The binder covers a largely hydrophobic surface on a bacterial rhodanese-like domain-containing protein. Helices supply aromatic and aliphatic side chains, a neighbouring loop offers exposed backbone for hydrogen bonding, and the C-terminal tail adds a charged rim.

Target sequence: MKELSLEDILRQKTREFLASQLKISAPEFYRAWKEGKAIILDVRSREEANIVKIVPAIHIPLNELPDRWGELPKDKLIAVFCPGKIRAGLAYAFLKTKGFEKVRVLNASLEDLANLERP

The binder is a nanobody, starting from this sequence: EVQLVESGGGVVQPGGSLRLSCAASGFILYKYRMSWVRQAPGKGPEWVSSIEGPLAILLYADSVKGRFTISRDNSKNTLYLQMNSLRPEDTALYYCAKEKPSRLGEIFYSSQGTLVTVSS

Every structure here is computed, and every verdict on binding comes from a prediction rather than a measurement. Each round compares a variant with the reference, the best design so far. Residues are numbered sequentially along each chain, not by an antibody scheme.

Q: What happens in round 1, with K31R in the binder's CDR1 loop and I57L in CDR2?

A: Predicted affinity increases greatly. Like the lysine, R31 touches target E117 and makes a backbone hydrogen bond to target R118. It gives up target P119 but adds a salt bridge with E117, against which binder Y30 now also rests. L57 keeps target L110 and A114 while trading I54 for V52. The new charge pairing is a plausible contributor, though neither change is tested alone. Both enter the reference.

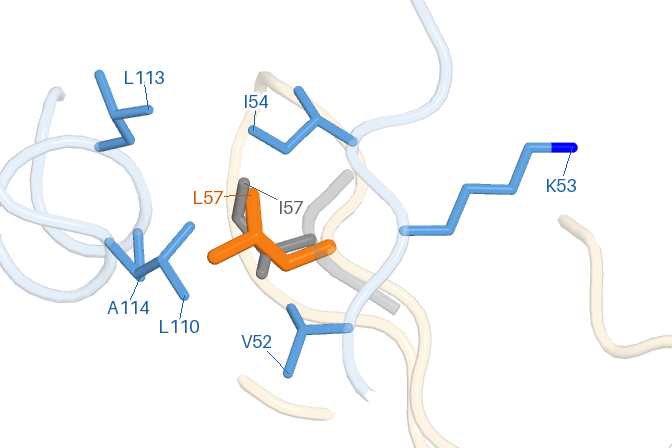
I57L is shown with the old side chain in gray, the new one in orange, and target residues including V52, I54, L110 and A114 in blue. The close-ups each come from a single predicted structure, whose polar contacts are dashed; the text counts only contacts that most of the models share.

Q: How does round 2 fare, pairing Y32I in CDR1 with L58A at the end of CDR2?

A: The pair is predicted to impair binding severely. In the reference, Y32 leans on target P119, while L58 lies against target K53 and V55 and forms a backbone hydrogen bond with K53. Both replacements are smaller and probably cover less surface, but the variant cannot be placed reliably on the target.

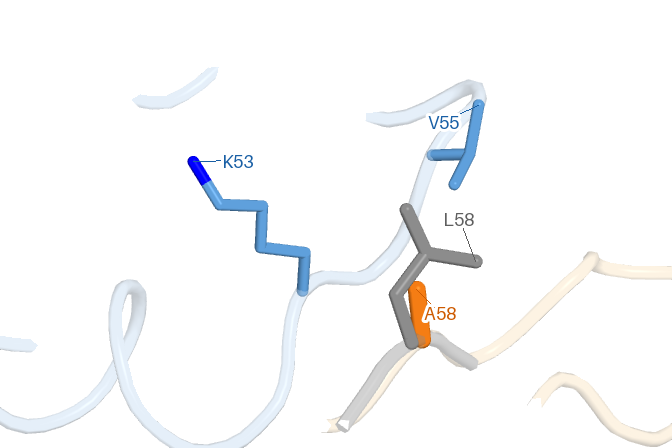
L58A is shown beside target K53 and V55.

Q: What about Y30N with L58F, in round 3?

A: The modelled interface deteriorates sharply, leaving no trustworthy pose. Asparagine may be too short to reproduce binder Y30's hydrogen bond and packing with target E117, and a rigid ring may fit poorly where L58 sits. Either change could be responsible.

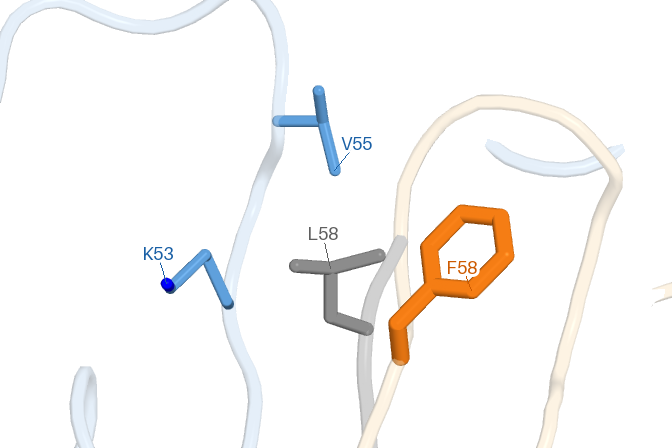
L58F appears with target K53 and V55.

Q: Round 4 tries L55Y, in the middle of CDR2. What follows?

A: Predicted affinity decreases steeply. Binder L55 nestles among target W33, P56, L113 and L116, whereas the tyrosine variant has no dependable placement. Extra bulk and a hydroxyl that is costly to bury probably suit this greasy pocket badly.

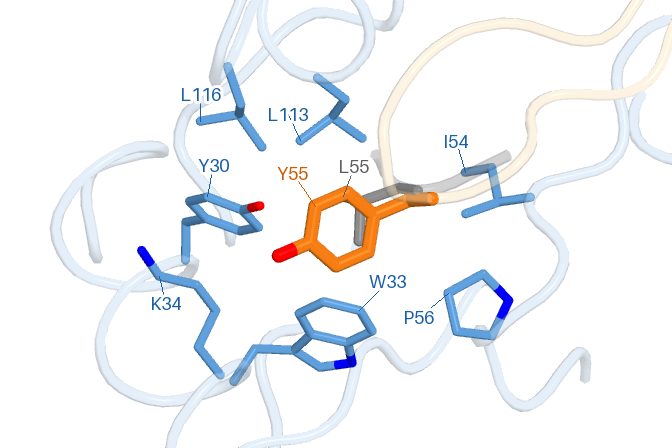
L55Y is laid onto the earlier design's pose, near target W33, P56, L113 and L116.

Q: What does L58T do by itself in round 5?

A: It is expected to reduce affinity greatly, and no convincing complex emerges. Threonine is short, polar and branched close to the backbone, so it probably cannot span target V55 and the hydrocarbon stem of K53 as leucine does.

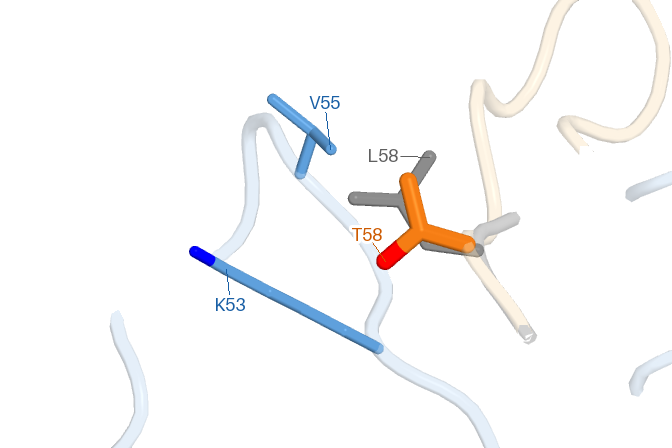
L58T is overlaid on the earlier design's pose beside target K53 and V55.

Q: Round 6 moves to CDR3. What is the effect of F108E?

A: This change is predicted to improve binding, and it joins the reference. Neither phenylalanine nor glutamate touches the target consistently, so the contacts do not explain the gain. An indirect effect on loop shape or overall charge is possible.

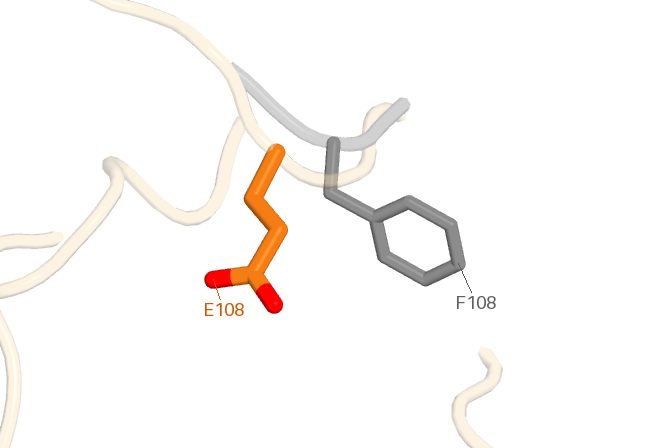
F108E is shown with no target residue close enough to draw.

Q: How does L58M compare in round 7?

A: Predicted affinity decreases by a wide margin. Methionine preserves the backbone hydrogen bond with target K53 and the contact with target V55, but no longer packs against K53. Hydrophobicity alone seems insufficient here, and leucine's forked shape may be what lets it meet both neighbours.

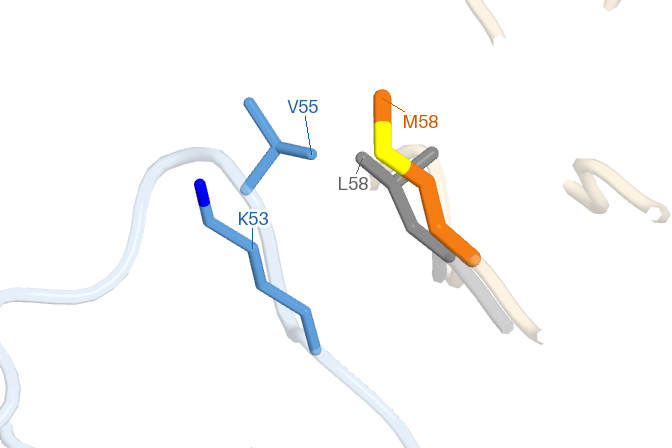
L58M is drawn next to target K53 and V55.

Q: What comes of L55F in round 8?

A: The modelled interface deteriorates. Phenylalanine retains leucine's partners, reaches target F29, Y30 and I40, and gains a backbone hydrogen bond with target V55. However, binder A56 loses its own backbone bond to V55, and binder P54 loses contact with target L116. The larger ring appears to fit at its neighbours' expense.

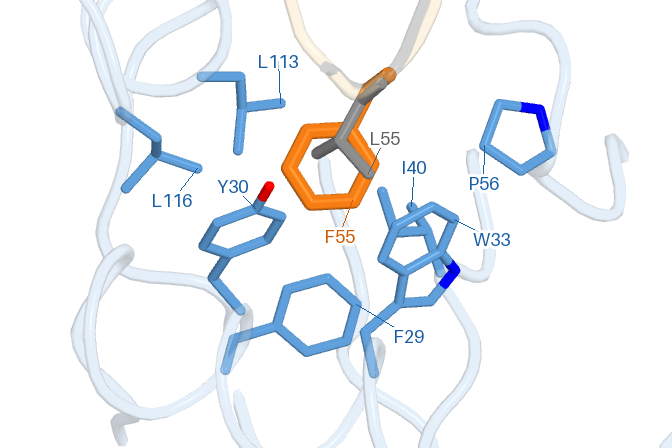
L55F sits among target F29, Y30, W33, I40, P56, L113 and L116.

Q: Round 9 takes L58F on its own. What is the result?

A: It is predicted to impair binding heavily. Leucine's fit against target K53 and V55 gives way to a complex too uncertain to interpret. This change could therefore account for round 3 by itself, leaving the effect of Y30N unknown.

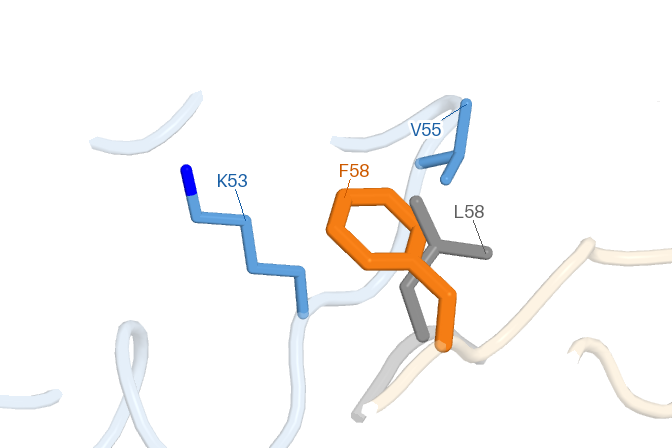
L58F is viewed alongside target K53 and V55.

Q: What does round 10 show for A56D in CDR2?

A: A large decrease in affinity is predicted, with no reliable pose. Binder A56 sits against target V55, and their backbones share a hydrogen bond. Aspartate would bring a charge into that close, nonpolar contact, probably at the cost of shedding water.

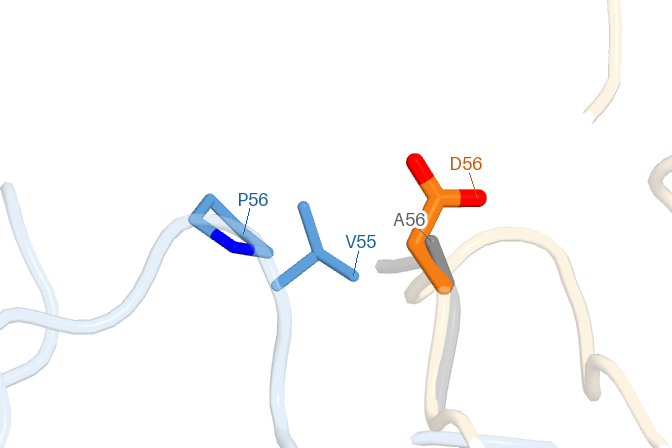
A56D is placed on the earlier design's pose beside target V55 and P56.

Q: And L104P, in CDR3, for round 11?

A: It is expected to enhance affinity and is carried into the reference. Neither residue has a persistent partner on the target, so contacts offer no explanation. Proline restricts backbone motion and might steady the loop, but that is conjecture.

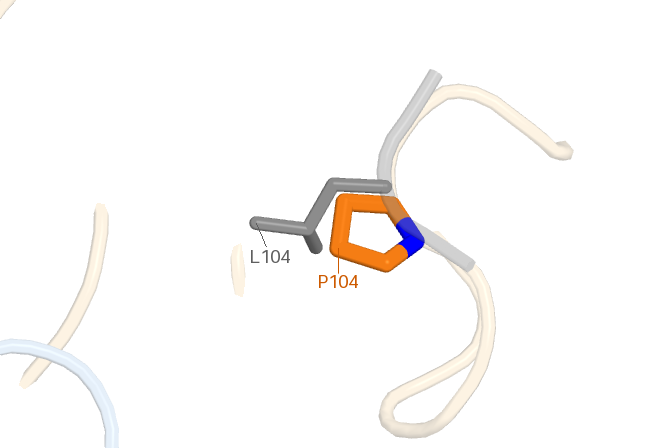
L104P is shown without any target residue in drawing range.

Q: Round 12 applies L55F to the updated reference. How does it rank?

A: Predicted affinity decreases, as before. The ring again adds target F29, Y30 and I40 to leucine's partners, but this time the neighbouring binder residues keep their contacts. The losses in round 8 thus cannot be the whole explanation. Subtle crowding would fit both rounds and the tyrosine result, although the contacts do not establish it.

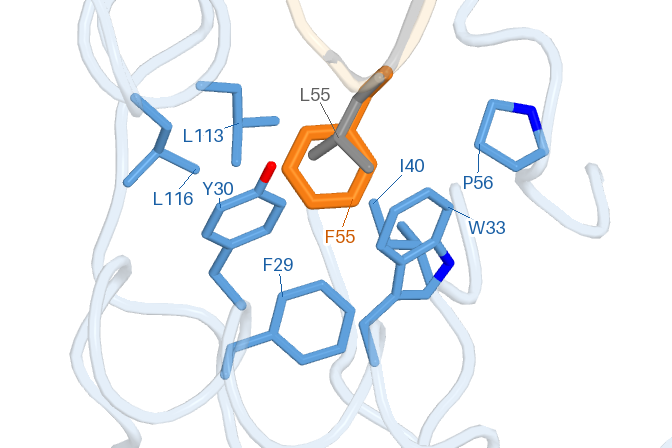
L55F is surrounded by target residues including F29, Y30, W33 and I40.

Q: What happens when round 13 combines the adjacent changes L57T and L58K?

A: The modelled interface deteriorates badly, and the binder's position becomes uncertain. In the current reference, L57 touches target I54, L110 and A114, while L58 covers target K53 and V55. Threonine would put a polar group on a nonpolar patch, and lysine a positive charge near K53. Their effects cannot be separated.

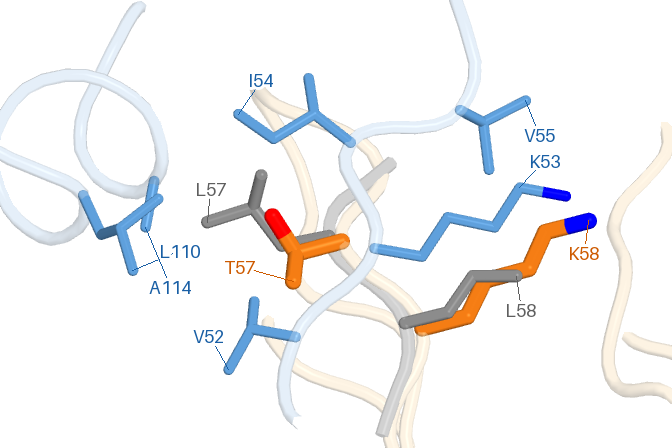
L57T and L58K are laid onto the earlier design's pose with target V52, K53, I54, V55, L110 and A114.

Q: Where does G53D, also in CDR2, leave round 14?

A: It is expected to reduce affinity sharply. Binder G53 only grazes target A114, yet the aspartate variant yields no credible pose. There may be little room for a charged side chain, or the loop may need a backbone bend that glycine adopts easily.

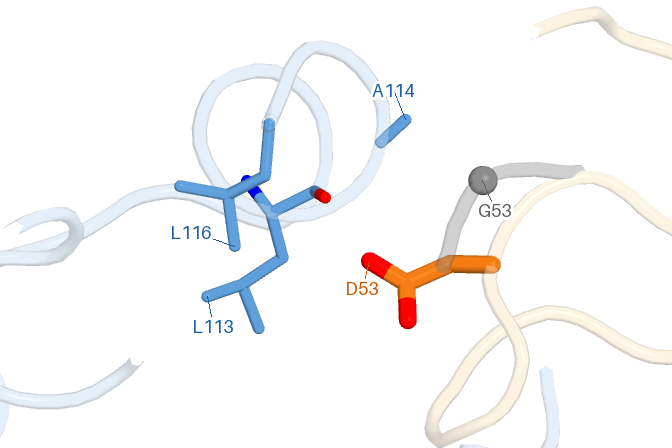
G53D is superimposed on the earlier design's pose near target L113, A114 and L116.

Q: Round 15 couples L58I with R103H in CDR3. What do they do?

A: Together they are predicted to impair binding. Like methionine, I58 keeps the backbone bond to target K53 and touches target V55, but stops packing against K53. Binder R31 also loses its backbone hydrogen bond to target R118. Position 103 has no lasting target contact in either form, though rounds 6 and 11 show that such positions can still matter.

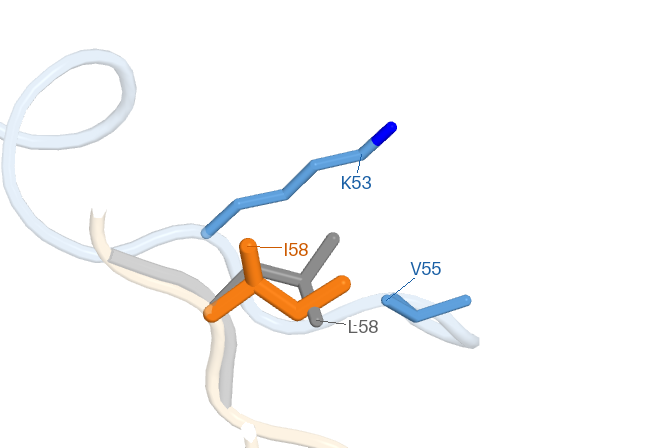
L58I is pictured with target K53 and V55.

Q: What is the outcome of A56P in round 16?

A: Predicted affinity decreases drastically, and no pose can be trusted. Proline lacks an amide hydrogen and constrains the chain, so it could disrupt alanine's backbone pairing with target V55. Together with A56D, this suggests a tight spot suited to a small, neutral residue with an ordinary backbone.

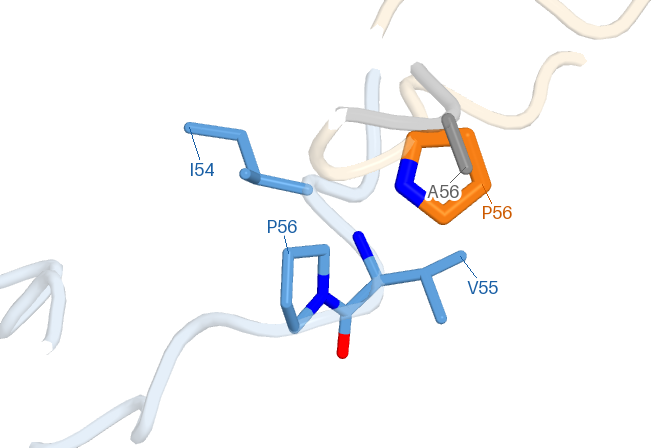
A56P is set onto the earlier design's pose beside target I54, V55 and P56.

Q: How do R31K and R33L, both in CDR1, perform in round 17?

A: They are predicted to impair binding greatly, leaving no well-defined complex. Binder R31 has a salt bridge with target E117 and a backbone bond to target R118, while binder R33 merely brushes R118. Lysine at 31 supports a defined pose in the starting design, which casts suspicion on R33L or the combination, but neither change is isolated.

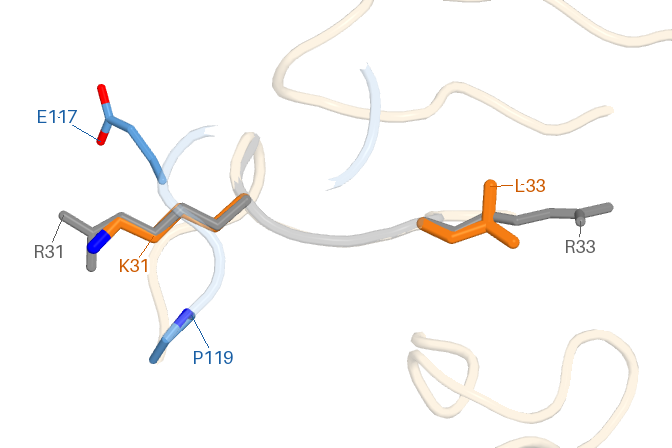
R31K and R33L are mapped onto the earlier design's pose near target E117 and P119.

The best design overall is the round 11 variant, carrying K31R, I57L, L104P and F108E. Its interface is modelled with confidence, and its predicted binding is far better than that of the start.

Final sequence: EVQLVESGGGVVQPGGSLRLSCAASGFILYRYRMSWVRQAPGKGPEWVSSIEGPLALLLYADSVKGRFTISRDNSKNTLYLQMNSLRPEDTALYYCAKEKPSRPGEIEYSSQGTLVTVSS

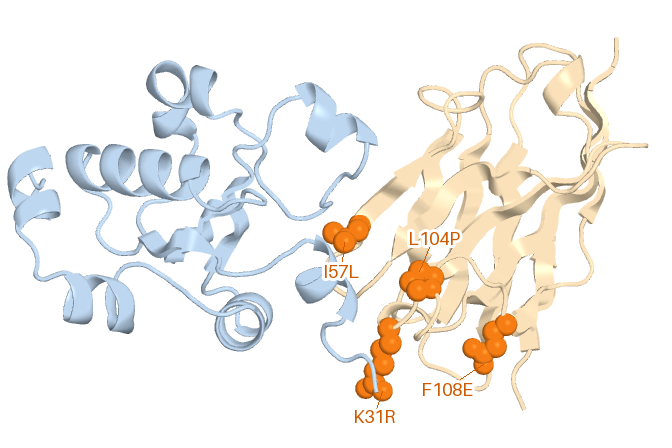
The whole final complex shows the target in pale blue, the binder in pale orange and the side chains that differ from the start as orange spheres.

The predictions favor a binder built around a closely fitted, hydrophobic CDR2. Binder P54 rests on target Y30, L116 and E117, and L55 occupies the pocket of target W33, P56, L113 and L116. Binder L57 covers target I54, L110 and A114, with L59 against target V52. Binder A56 and L58 pair their backbones with target V55 and K53, respectively. Leucine is preferred to every alternative tried at 55 and 58, as are glycine at 53 and alanine at 56.

Around that core, the favored design meets the target's tail with complementary chemistry. Binder Y30 and R31 engage target E117, binder E52 forms a salt bridge with target R118, and binder Y32 and P101 lie against target P119 and R118. At another edge, binder K65 hydrogen-bonds to the backbone of target N50. Proline at 104 and glutamate at 108 are favored without steady target contact.

What the predictions disfavor is an aromatic ring at 55 or 58, aspartate at 53 or 56, proline at 56, and a polar or differently shaped side chain at 58. On this surface they reward a matching shape and intact backbone pairing over a larger side chain that touches more of the target.